Antibody substitutions against a Hymenobacter lipocalin-like protein

The site on this lipocalin-like domain-containing protein from Hymenobacter poses a mixed chemical problem. Aromatic and aliphatic side chains lie near acidic and basic ones, so a binder has to cover greasy surface without leaving buried charges unpaired. All structures and outcomes here come from a structural model and, though plausible, have not been checked by experiment.

Target sequence: MPRFLSLLLLSLTLLTAACKKEESKPKPSIEGRWTLKELVDYEYDAEGKLLTQKSDSSPAALYFYTVISKDSILFYDVKDNSPLGGDKLTYLSSDTFTYSSVTVVVKELTDHKLVLRYPSRNRTAGRPYHEFEDVYSR

Starting antibody Fv: VH: EVQLVESGGGLVQPGGSLRLSCATSGFTFSDYTMSWVRQAPGKGLVWIGEVKYPMPVINYTPSLKDQFTISRDNAKNTLYLQMNSLRAEDTAVYYCTRIDFPSDDDDTEPIEYWGQGTLVTVSS VL: DIQMTQSPSSLSASVGDRVTITCRASQDVSDYFNWYQQKPGKAPKLLIYYVDILQSGVPSRFSGSGSGTDFTFTISSLQPEDIATYYCQQSDYFTSTFGQGTKLEIK

This is the structural model for those sequences.
């Protein structure tokens, strides 16, 4: 009578890997009120080489805040909360949306920081061009 | 027809304040970068600042930013310039301007449309 | 601040002459550079943008050239109606600066 069945069952039990449970942290939401902290202007040559980078974080420049909802971005004056404009936004991907005919990229999003990157209004092929970043906190 | 009409100029004493208005018509005001430029009598042009489109960024000539505040009211199609702590050297014609993108280049911010200007005289 | 220096500050020329005005920026302004004409008692008028592109309705006798820090404005054959003060302008995202102007008179 063969007595090999117990040895075969021990070899099959080694294939189950213990799953490491890791609690996933909720991803930051873009929605809410964001305070402007810095404006950045990037200039590139026609081949995409960075030529200059300039920024402004002075109090006079940081005069508005933005409120982002599921389907809109709105701007307000910090002094009196008066509306400065805004429009519908339409997501093209998880980090890219359109606003007022401009494609905006979410370059950075944390619980406390948002960086929106967008091109100048029009870009002419074969010429230098600009891209901008608006840096927010909350 | 594009129109930019400045108002609110006049005589003001040194240290005083004044608010200029620019009433606009003939275009969708909220779709344009708007700016202020001044010119002292017999002197050259001085750019004061602008309020941009589509993000409402405001920029100033650095030496003027403590003294001047630009704002826009899109519901009223009106651009404003608040001027404080005025001095004799602020005597000038103040122009409301619209930045235009002549068909195929928007990176240079040329000023195609100018108002007729409003005179501010700072004199004791 | 970027300083824009025009040369000459004034000039006098005859009808039919070639007129050249130069403008120097205190630092590189790339091609973000425009020229304006201002006649007495009038607001300025855009002539040339992006260094060398003529605004619609501007006569072909006007031209611009240059890059970076050194820019030139030329009237190929001066006409009586060209009496004006001419201004160069640079603009970047954060600021804009005009030259001090060049007053053009006809002999």
């Amino acid at each position: 009578m063969p007595r090999f069945l117990s040895l075969l069952l021990l070899s099959l039990t080694l294939l189950t890997a213990a799953c490491k449970k890791e609690e996933s942290k909720p991803k930051p939401s873009i929605e809410g009120r964001w305070t402007l902290k810095e404006l950045v202007d990037y200039e590139y040559d026609a081949e995409g080489k960075l030529l200059t980078q300039k920024s402004d974080s002075s109090p006079a420049a940081l005069y508005f805040y933005t409120v982002i909802s599921k389907d809109s971005i709105l701007f307000y004056d910090v002094k009196d909360n008066s509306p400065l404009g805004g429009d519908k936004l339409t997501y093209l991907s998880s980090d890219t949306f359109t606003y007022s005919s401009v494609t905006v990229v979410v370059k950075e999003l944390t619980d406390h920081k948002l960086v929106l990157r967008y091109p100048s209004r029009n870009r002419t092929a074969g010429r230098p061009y600009h891209e901008f970043e608006d840096v927010y906190s909350r | 027809e594009v129109q930019l009409v400045e108002s609110g100029g006049g005589l003001v004493q040194p240290g005083g304040s004044l608010r200029l208005s620019c009433a606009t018509s003939g275009f969708t005001f909220s779709d344009y970068t708007m700016s202020w430029v001044r010119q002292a009598p017999g002197k050259g042009l001085v750019w004061i600042g602008e309020v941009k489109y589509p993000m409402p960024v405001i920029n100033y000539t650095p030496s003027l930013k403590d003294q001047f505040t630009i704002s826009r009211d899109n519901a009223k199609n009106t651009l404003y310039l608040q001027m404080n702590s005025l001095r004799a050297e602020d005597t000038a014609v103040y122009y409301c301007t619209r930045i235009d993108f002549p068909s195929d280049d928007d990176d240079t911010e040329p000023i195609e449309y100018w108002g007729q200007g409003t005179l501010v005289t700072v004199s004791s | 601040d970027i300083q824009m220096t025009q040369s000459p500050s004034s000039l006098s020329a005859s009808v039919g002459d070639r007129v050249t005005i130069t403008c120097r920026a205190s630092q590189d302004v790339s091609d973000y550079f425009n020229w304006y004409q201002q006649k007495p008692g009038k607001a300025p008028k855009l002539l040339i943008y992006y260094v060398d592109i003529l605004q619609s309705g501007v006569p072909s006798r006007f031209s611009g050239s240059g890059s970076g820090t050194d820019f030139t404005f030329t009237i190929s054959s001066l006409q009586p109606e060209d009496i004006a003060t001419y201004y160069c302008q640079q603009s970047d995202y954060f600021t804009s600066t005009f030259g001090q102007g060049t007053k053009l008179e006809i002999k």

H: and L: mark the antibody's heavy and light chains, each numbered sequentially, and target residues have no prefix. Each step alters the parent sequence, meaning the best design so far, and is compared with it.

Step 1 puts glutamate in place of H:Asp105, which grazes Thr124 from CDR-H3, and leucine in place of L:Ile53, a CDR-L2 residue without a lasting contact. Predicted affinity is about level, and the parent stays. The longer glutamate forms a salt bridge with Arg127 and H:Lys65 meets Ala60, but H:Asp106 loses its hydrogen bonds to the Arg121 and Asn122 backbone. Gains and losses may cancel.

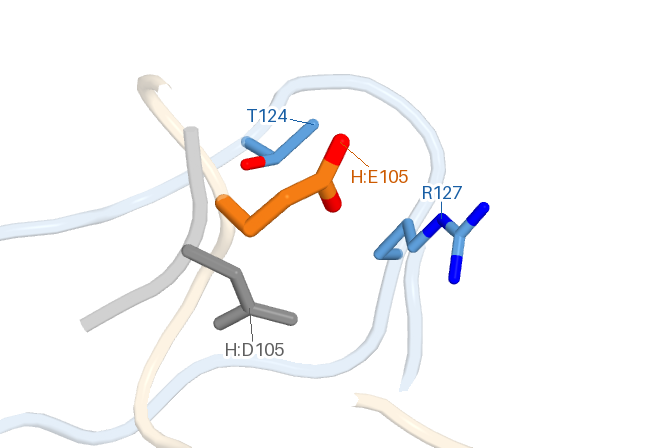
Glutamate (orange) in place of H:Asp105 (gray), with target residues Thr124 and Arg127 (blue). Throughout, dashed lines are the polar contacts of just the one model drawn; the discussion ignores those that don't recur across predictions.

Step 2 tries isoleucine in place of H:Pro56 in CDR-H2 and arginine in place of L:Tyr32 in CDR-L1. The proline rests against Phe64, Phe75 and Leu84 and hydrogen-bonds to Tyr63 through its backbone, while the tyrosine hydrogen-bonds to His130. The variant scores far below the parent. The model cannot place it reliably, so a distorted loop or a lost aromatic contact is only a possible explanation.

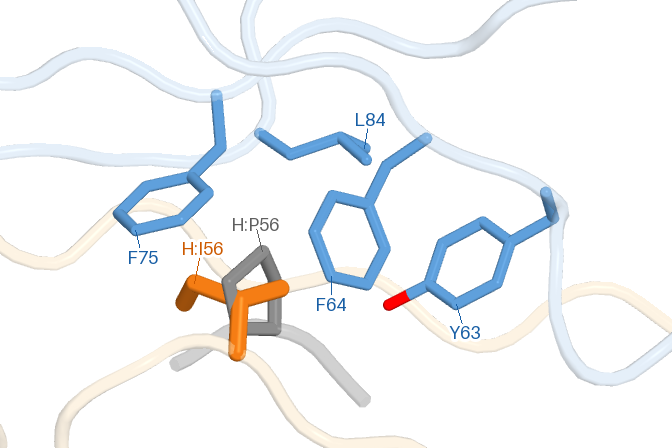
Isoleucine in place of H:Pro56, with Tyr63, Phe64, Phe75 and Leu84.

Step 3 has leucine in place of H:Pro54, which touches Tyr99 and Val102 from CDR-H2, and histidine in place of L:Tyr50, which lies against Arg127 from CDR-L2. Predicted affinity falls sharply, and no dependable complex emerges. Leucine is nonpolar but lacks proline's backbone constraint, which may matter here.

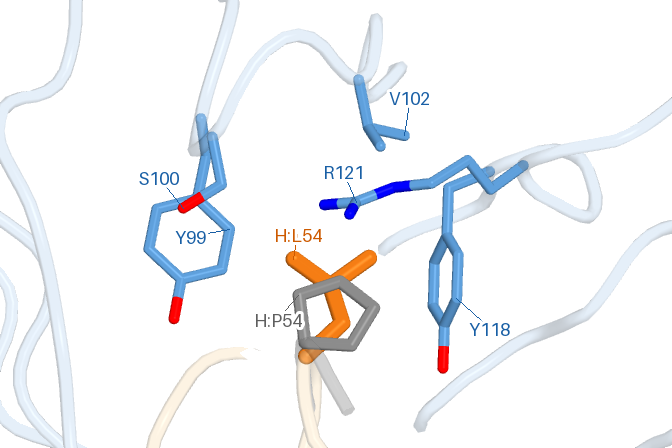
Leucine in place of H:Pro54, with Tyr99, Val102 and Tyr118.

Step 4 combines methionine in place of H:Pro56, beside Phe64 and Phe75, with aspartate in place of L:Tyr50, beside Arg127. The result is a poorer predicted binder. An acid could in principle pair with the arginine, but the placement is too uncertain to show this or to explain the loss.

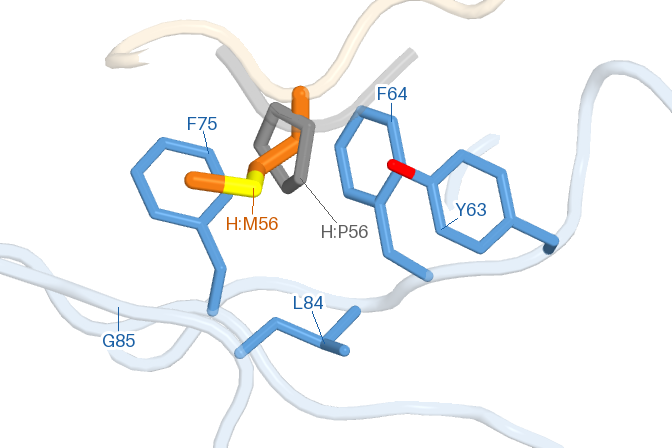
Methionine in place of H:Pro56, with Tyr63, Phe64, Phe75 and Leu84.

Step 5 puts tyrosine in place of H:Pro54, next to Tyr99 and Val102, and serine in place of H:Phe101, whose ring leans on Arg121 from CDR-H3. By the model, this design is much less likely to bind, and its position is unresolved. Crowding in CDR-H2 and removal of the ring could both contribute.

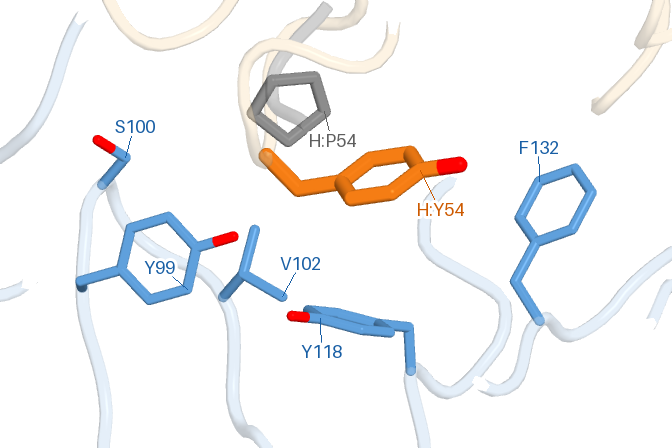
Tyrosine in place of H:Pro54, with Tyr99, Val102, Tyr118 and Phe132.

Step 6 uses methionine in place of the same H:Pro54 and tyrosine in place of H:Asp106, which hydrogen-bonds to the backbone of Arg121 and Asn122 from CDR-H3. The predicted effect is strongly negative, with no trustworthy contacts to inspect. A flexible chain may mimic proline poorly, and the aspartate's bonds may also be missed.

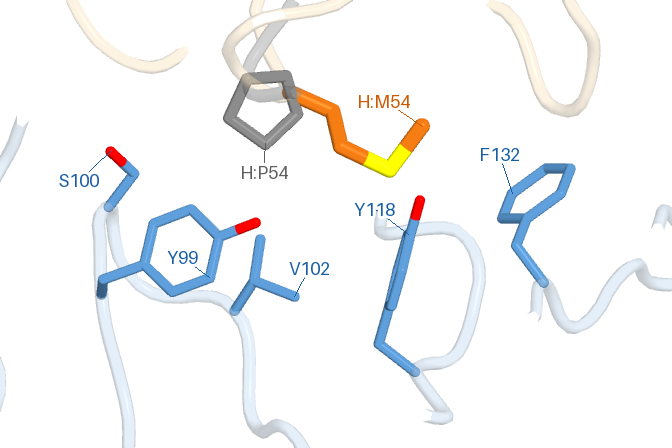
Methionine in place of H:Pro54, with Tyr99, Val102, Tyr118 and Phe132.

Step 7 brings valine in place of H:Pro56, amid Phe64, Phe75 and Leu84, and tryptophan in place of nearby H:Ile58, which contacts Tyr63. It scores far below the parent and yields no reliable arrangement. Branching and added bulk may both disturb the fit of CDR-H2.

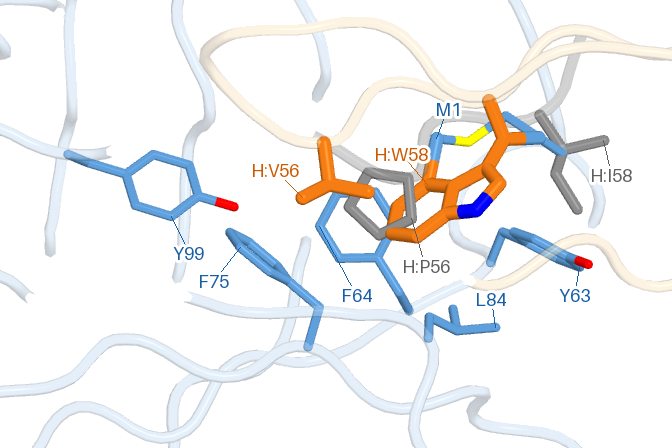
Valine in place of H:Pro56 and tryptophan in place of H:Ile58, with Tyr63, Phe64, Phe75 and Leu84.

Step 8 puts tryptophan in place of H:Thr33, a CDR-H1 residue with no regular target partner, and tyrosine in place of H:Phe101, against Arg121. Predicted affinity rises sharply, and this becomes the parent sequence. The tyrosine keeps the ring contact and adds a hydrogen bond to Arg121, which the tryptophan just brushes. H:Asn74 and H:Asp106 lose their bonds to the backbone of Leu84 and Arg121, respectively. A better setting for the arginine may explain the gain, but neither substitution can be credited alone.

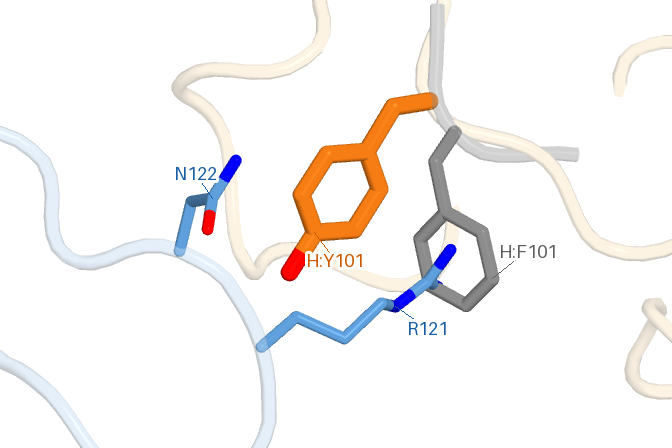
Tyrosine in place of H:Phe101, with Arg121 and Asn122.

Step 9 tries tyrosine in place of H:Pro102, which makes no consistent contact from CDR-H3, and phenylalanine in place of L:Tyr32. In this parent, L:Tyr32 touches Glu43, Pro128 and His130 and hydrogen-bonds to the Pro128 backbone. The design is a better predicted binder, and both substitutions carry forward. L:Phe32 gives up the hydrogen bond but adds contact with Tyr129, while H:Tyr102 skims Arg121. The ring may seat better without its hydroxyl, or CDR-H3 may benefit from losing the proline.

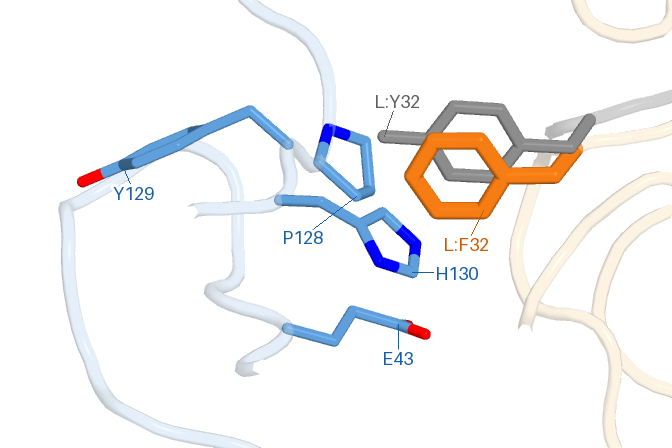
Phenylalanine in place of L:Tyr32, with Glu43, Pro128, Tyr129 and His130.

Step 10 has methionine in place of H:Tyr101, which now simply rests on Arg121, and leucine in place of L:Asp31, a CDR-L1 residue that pairs with Arg127 and touches Pro128. The predicted effect is roughly neutral, so the parent is kept. Methionine still meets Arg121 and leucine still meets Pro128, without the salt bridge. Surface contact may suffice at these positions, unless opposing effects cancel.

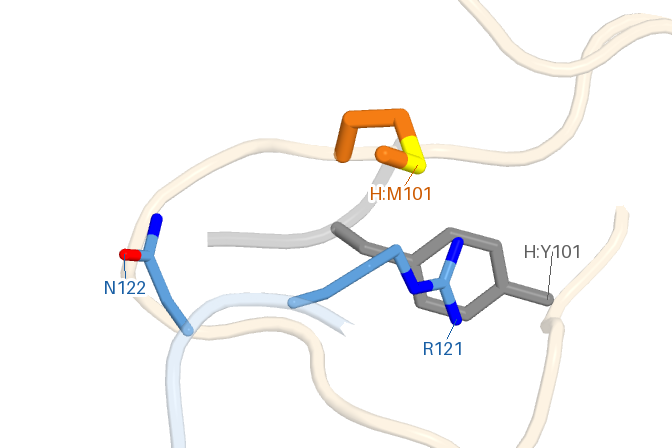
Methionine in place of H:Tyr101, with Arg121 and Asn122.

Step 11 puts alanine in place of H:Pro54, now touching Tyr99, Ser100 and Val102, and glycine in place of L:Tyr93. This CDR-L3 tyrosine lies among Asp41, Glu43, Lys54 and His130 and hydrogen-bonds to Thr52. Predicted affinity falls steeply, and the model finds no convincing complex. Both substitutions remove bulk and loosen the backbone, so either could be responsible.

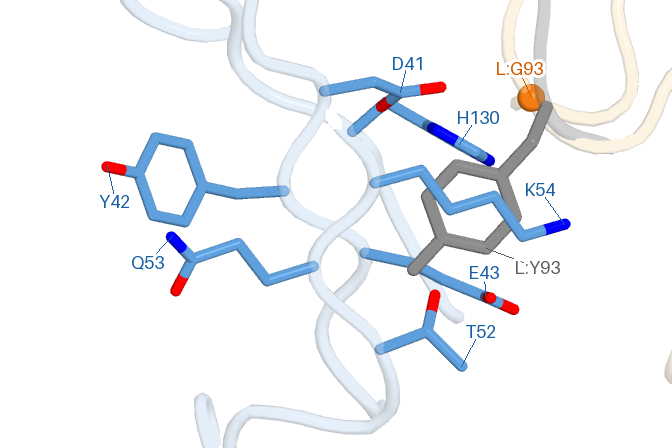
Glycine in place of L:Tyr93, with Asp41, Glu43, Thr52, Lys54 and His130.

Step 12 pairs aspartate in place of H:Tyr102, in light contact with Arg121, with tyrosine in place of L:Phe94, which spans Asp41, Lys54, Ser55 and Asp56 from CDR-L3. This is a much poorer predicted binder. The aspartate only grazes Arg121 and Asn122, and the tyrosine retains just Asp41. Its hydroxyl may push the ring off the strand, though the heavy-chain substitution could share the blame.

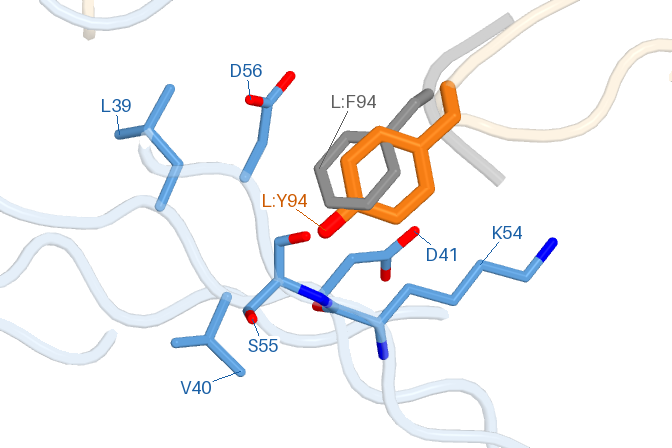
Tyrosine in place of L:Phe94, with Asp41, Lys54, Ser55 and Asp56.

Step 13 uses isoleucine in place of H:Lys52, which just reaches Phe132 from CDR-H2, and phenylalanine in place of L:Tyr93, the hydrogen-bond partner of Thr52. The model finds it far less likely to bind and cannot settle its position. Losing the hydroxyl or the lysine's charge could account for this.

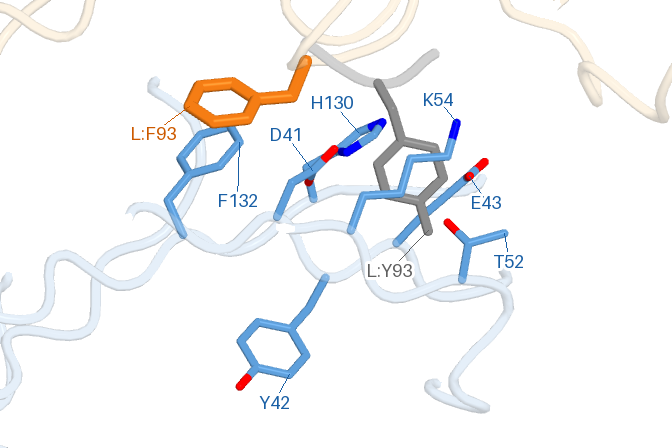
Phenylalanine in place of L:Tyr93, with Asp41, Glu43, Thr52, Lys54 and His130.

Step 14 puts tyrosine back in place of L:Phe32, which contacts Glu43 and Pro128 through His130, and leucine in place of L:Phe94, which covers Asp41 and Lys54 through Asp56. It scores far below the parent. The antibody shifts, leaving the tyrosine with only a hydrogen bond to the Pro128 backbone and the leucine against Asp41 and His130. H:Asn74 regains its bond to Leu84, but H:Tyr53, L:Asp31 and L:Tyr50 lose contacts. The two phenylalanines may together help hold the antibody's orientation.

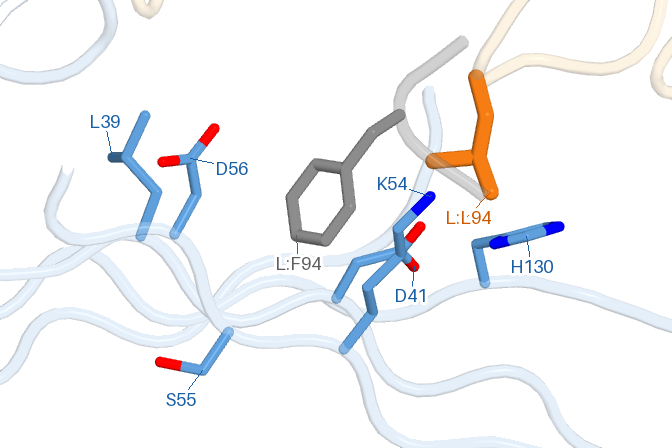
Leucine in place of L:Phe94, with Asp41, Lys54, Asp56 and His130.

The best design overall comes from step 9 and scores far above the start. It carries H:Trp33, H:Tyr101, H:Tyr102 and L:Phe32, and its interface is modelled with confidence.

Final sequence: VH: EVQLVESGGGLVQPGGSLRLSCATSGFTFSDYWMSWVRQAPGKGLVWIGEVKYPMPVINYTPSLKDQFTISRDNAKNTLYLQMNSLRAEDTAVYYCTRIDYYSDDDDTEPIEYWGQGTLVTVSS VL: DIQMTQSPSSLSASVGDRVTITCRASQDVSDFFNWYQQKPGKAPKLLIYYVDILQSGVPSRFSGSGSGTDFTFTISSLQPEDIATYYCQQSDYFTSTFGQGTKLEIK

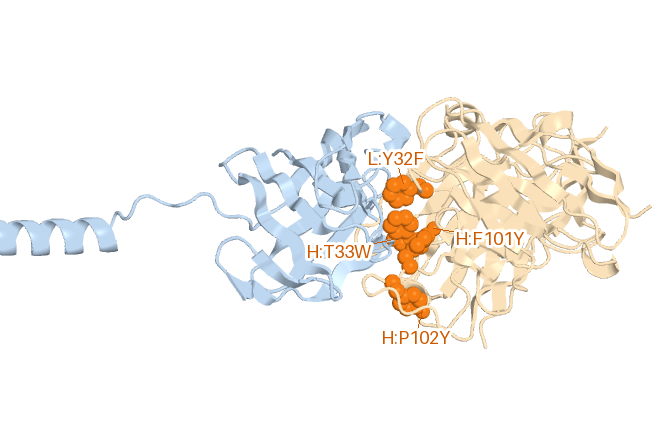
The whole final complex, with the target pale blue, the binder pale orange and the side chains that differ from the start as orange spheres.

The predictions favor a compact, nonpolar CDR-H2 stretch, H:Pro54 through H:Ile58, against the patch around Tyr63, Phe64, Phe75 and Tyr99. On the light chain they favor phenylalanine at L:32 beside Pro128 and His130, tyrosine at L:93 to hydrogen-bond with Thr52, and phenylalanine at L:94 along Lys54 through Asp56. Around Arg121 they favor aromatic residues at H:33, H:101 and H:102, although methionine appears tolerated at H:101. Salt bridges to Arg127 show no clear predicted benefit. The substitutions to avoid are those of either CDR-H2 proline, L:Tyr93 or L:Phe94. Every design altering one scores below its parent, though always with a second substitution that may share the cost.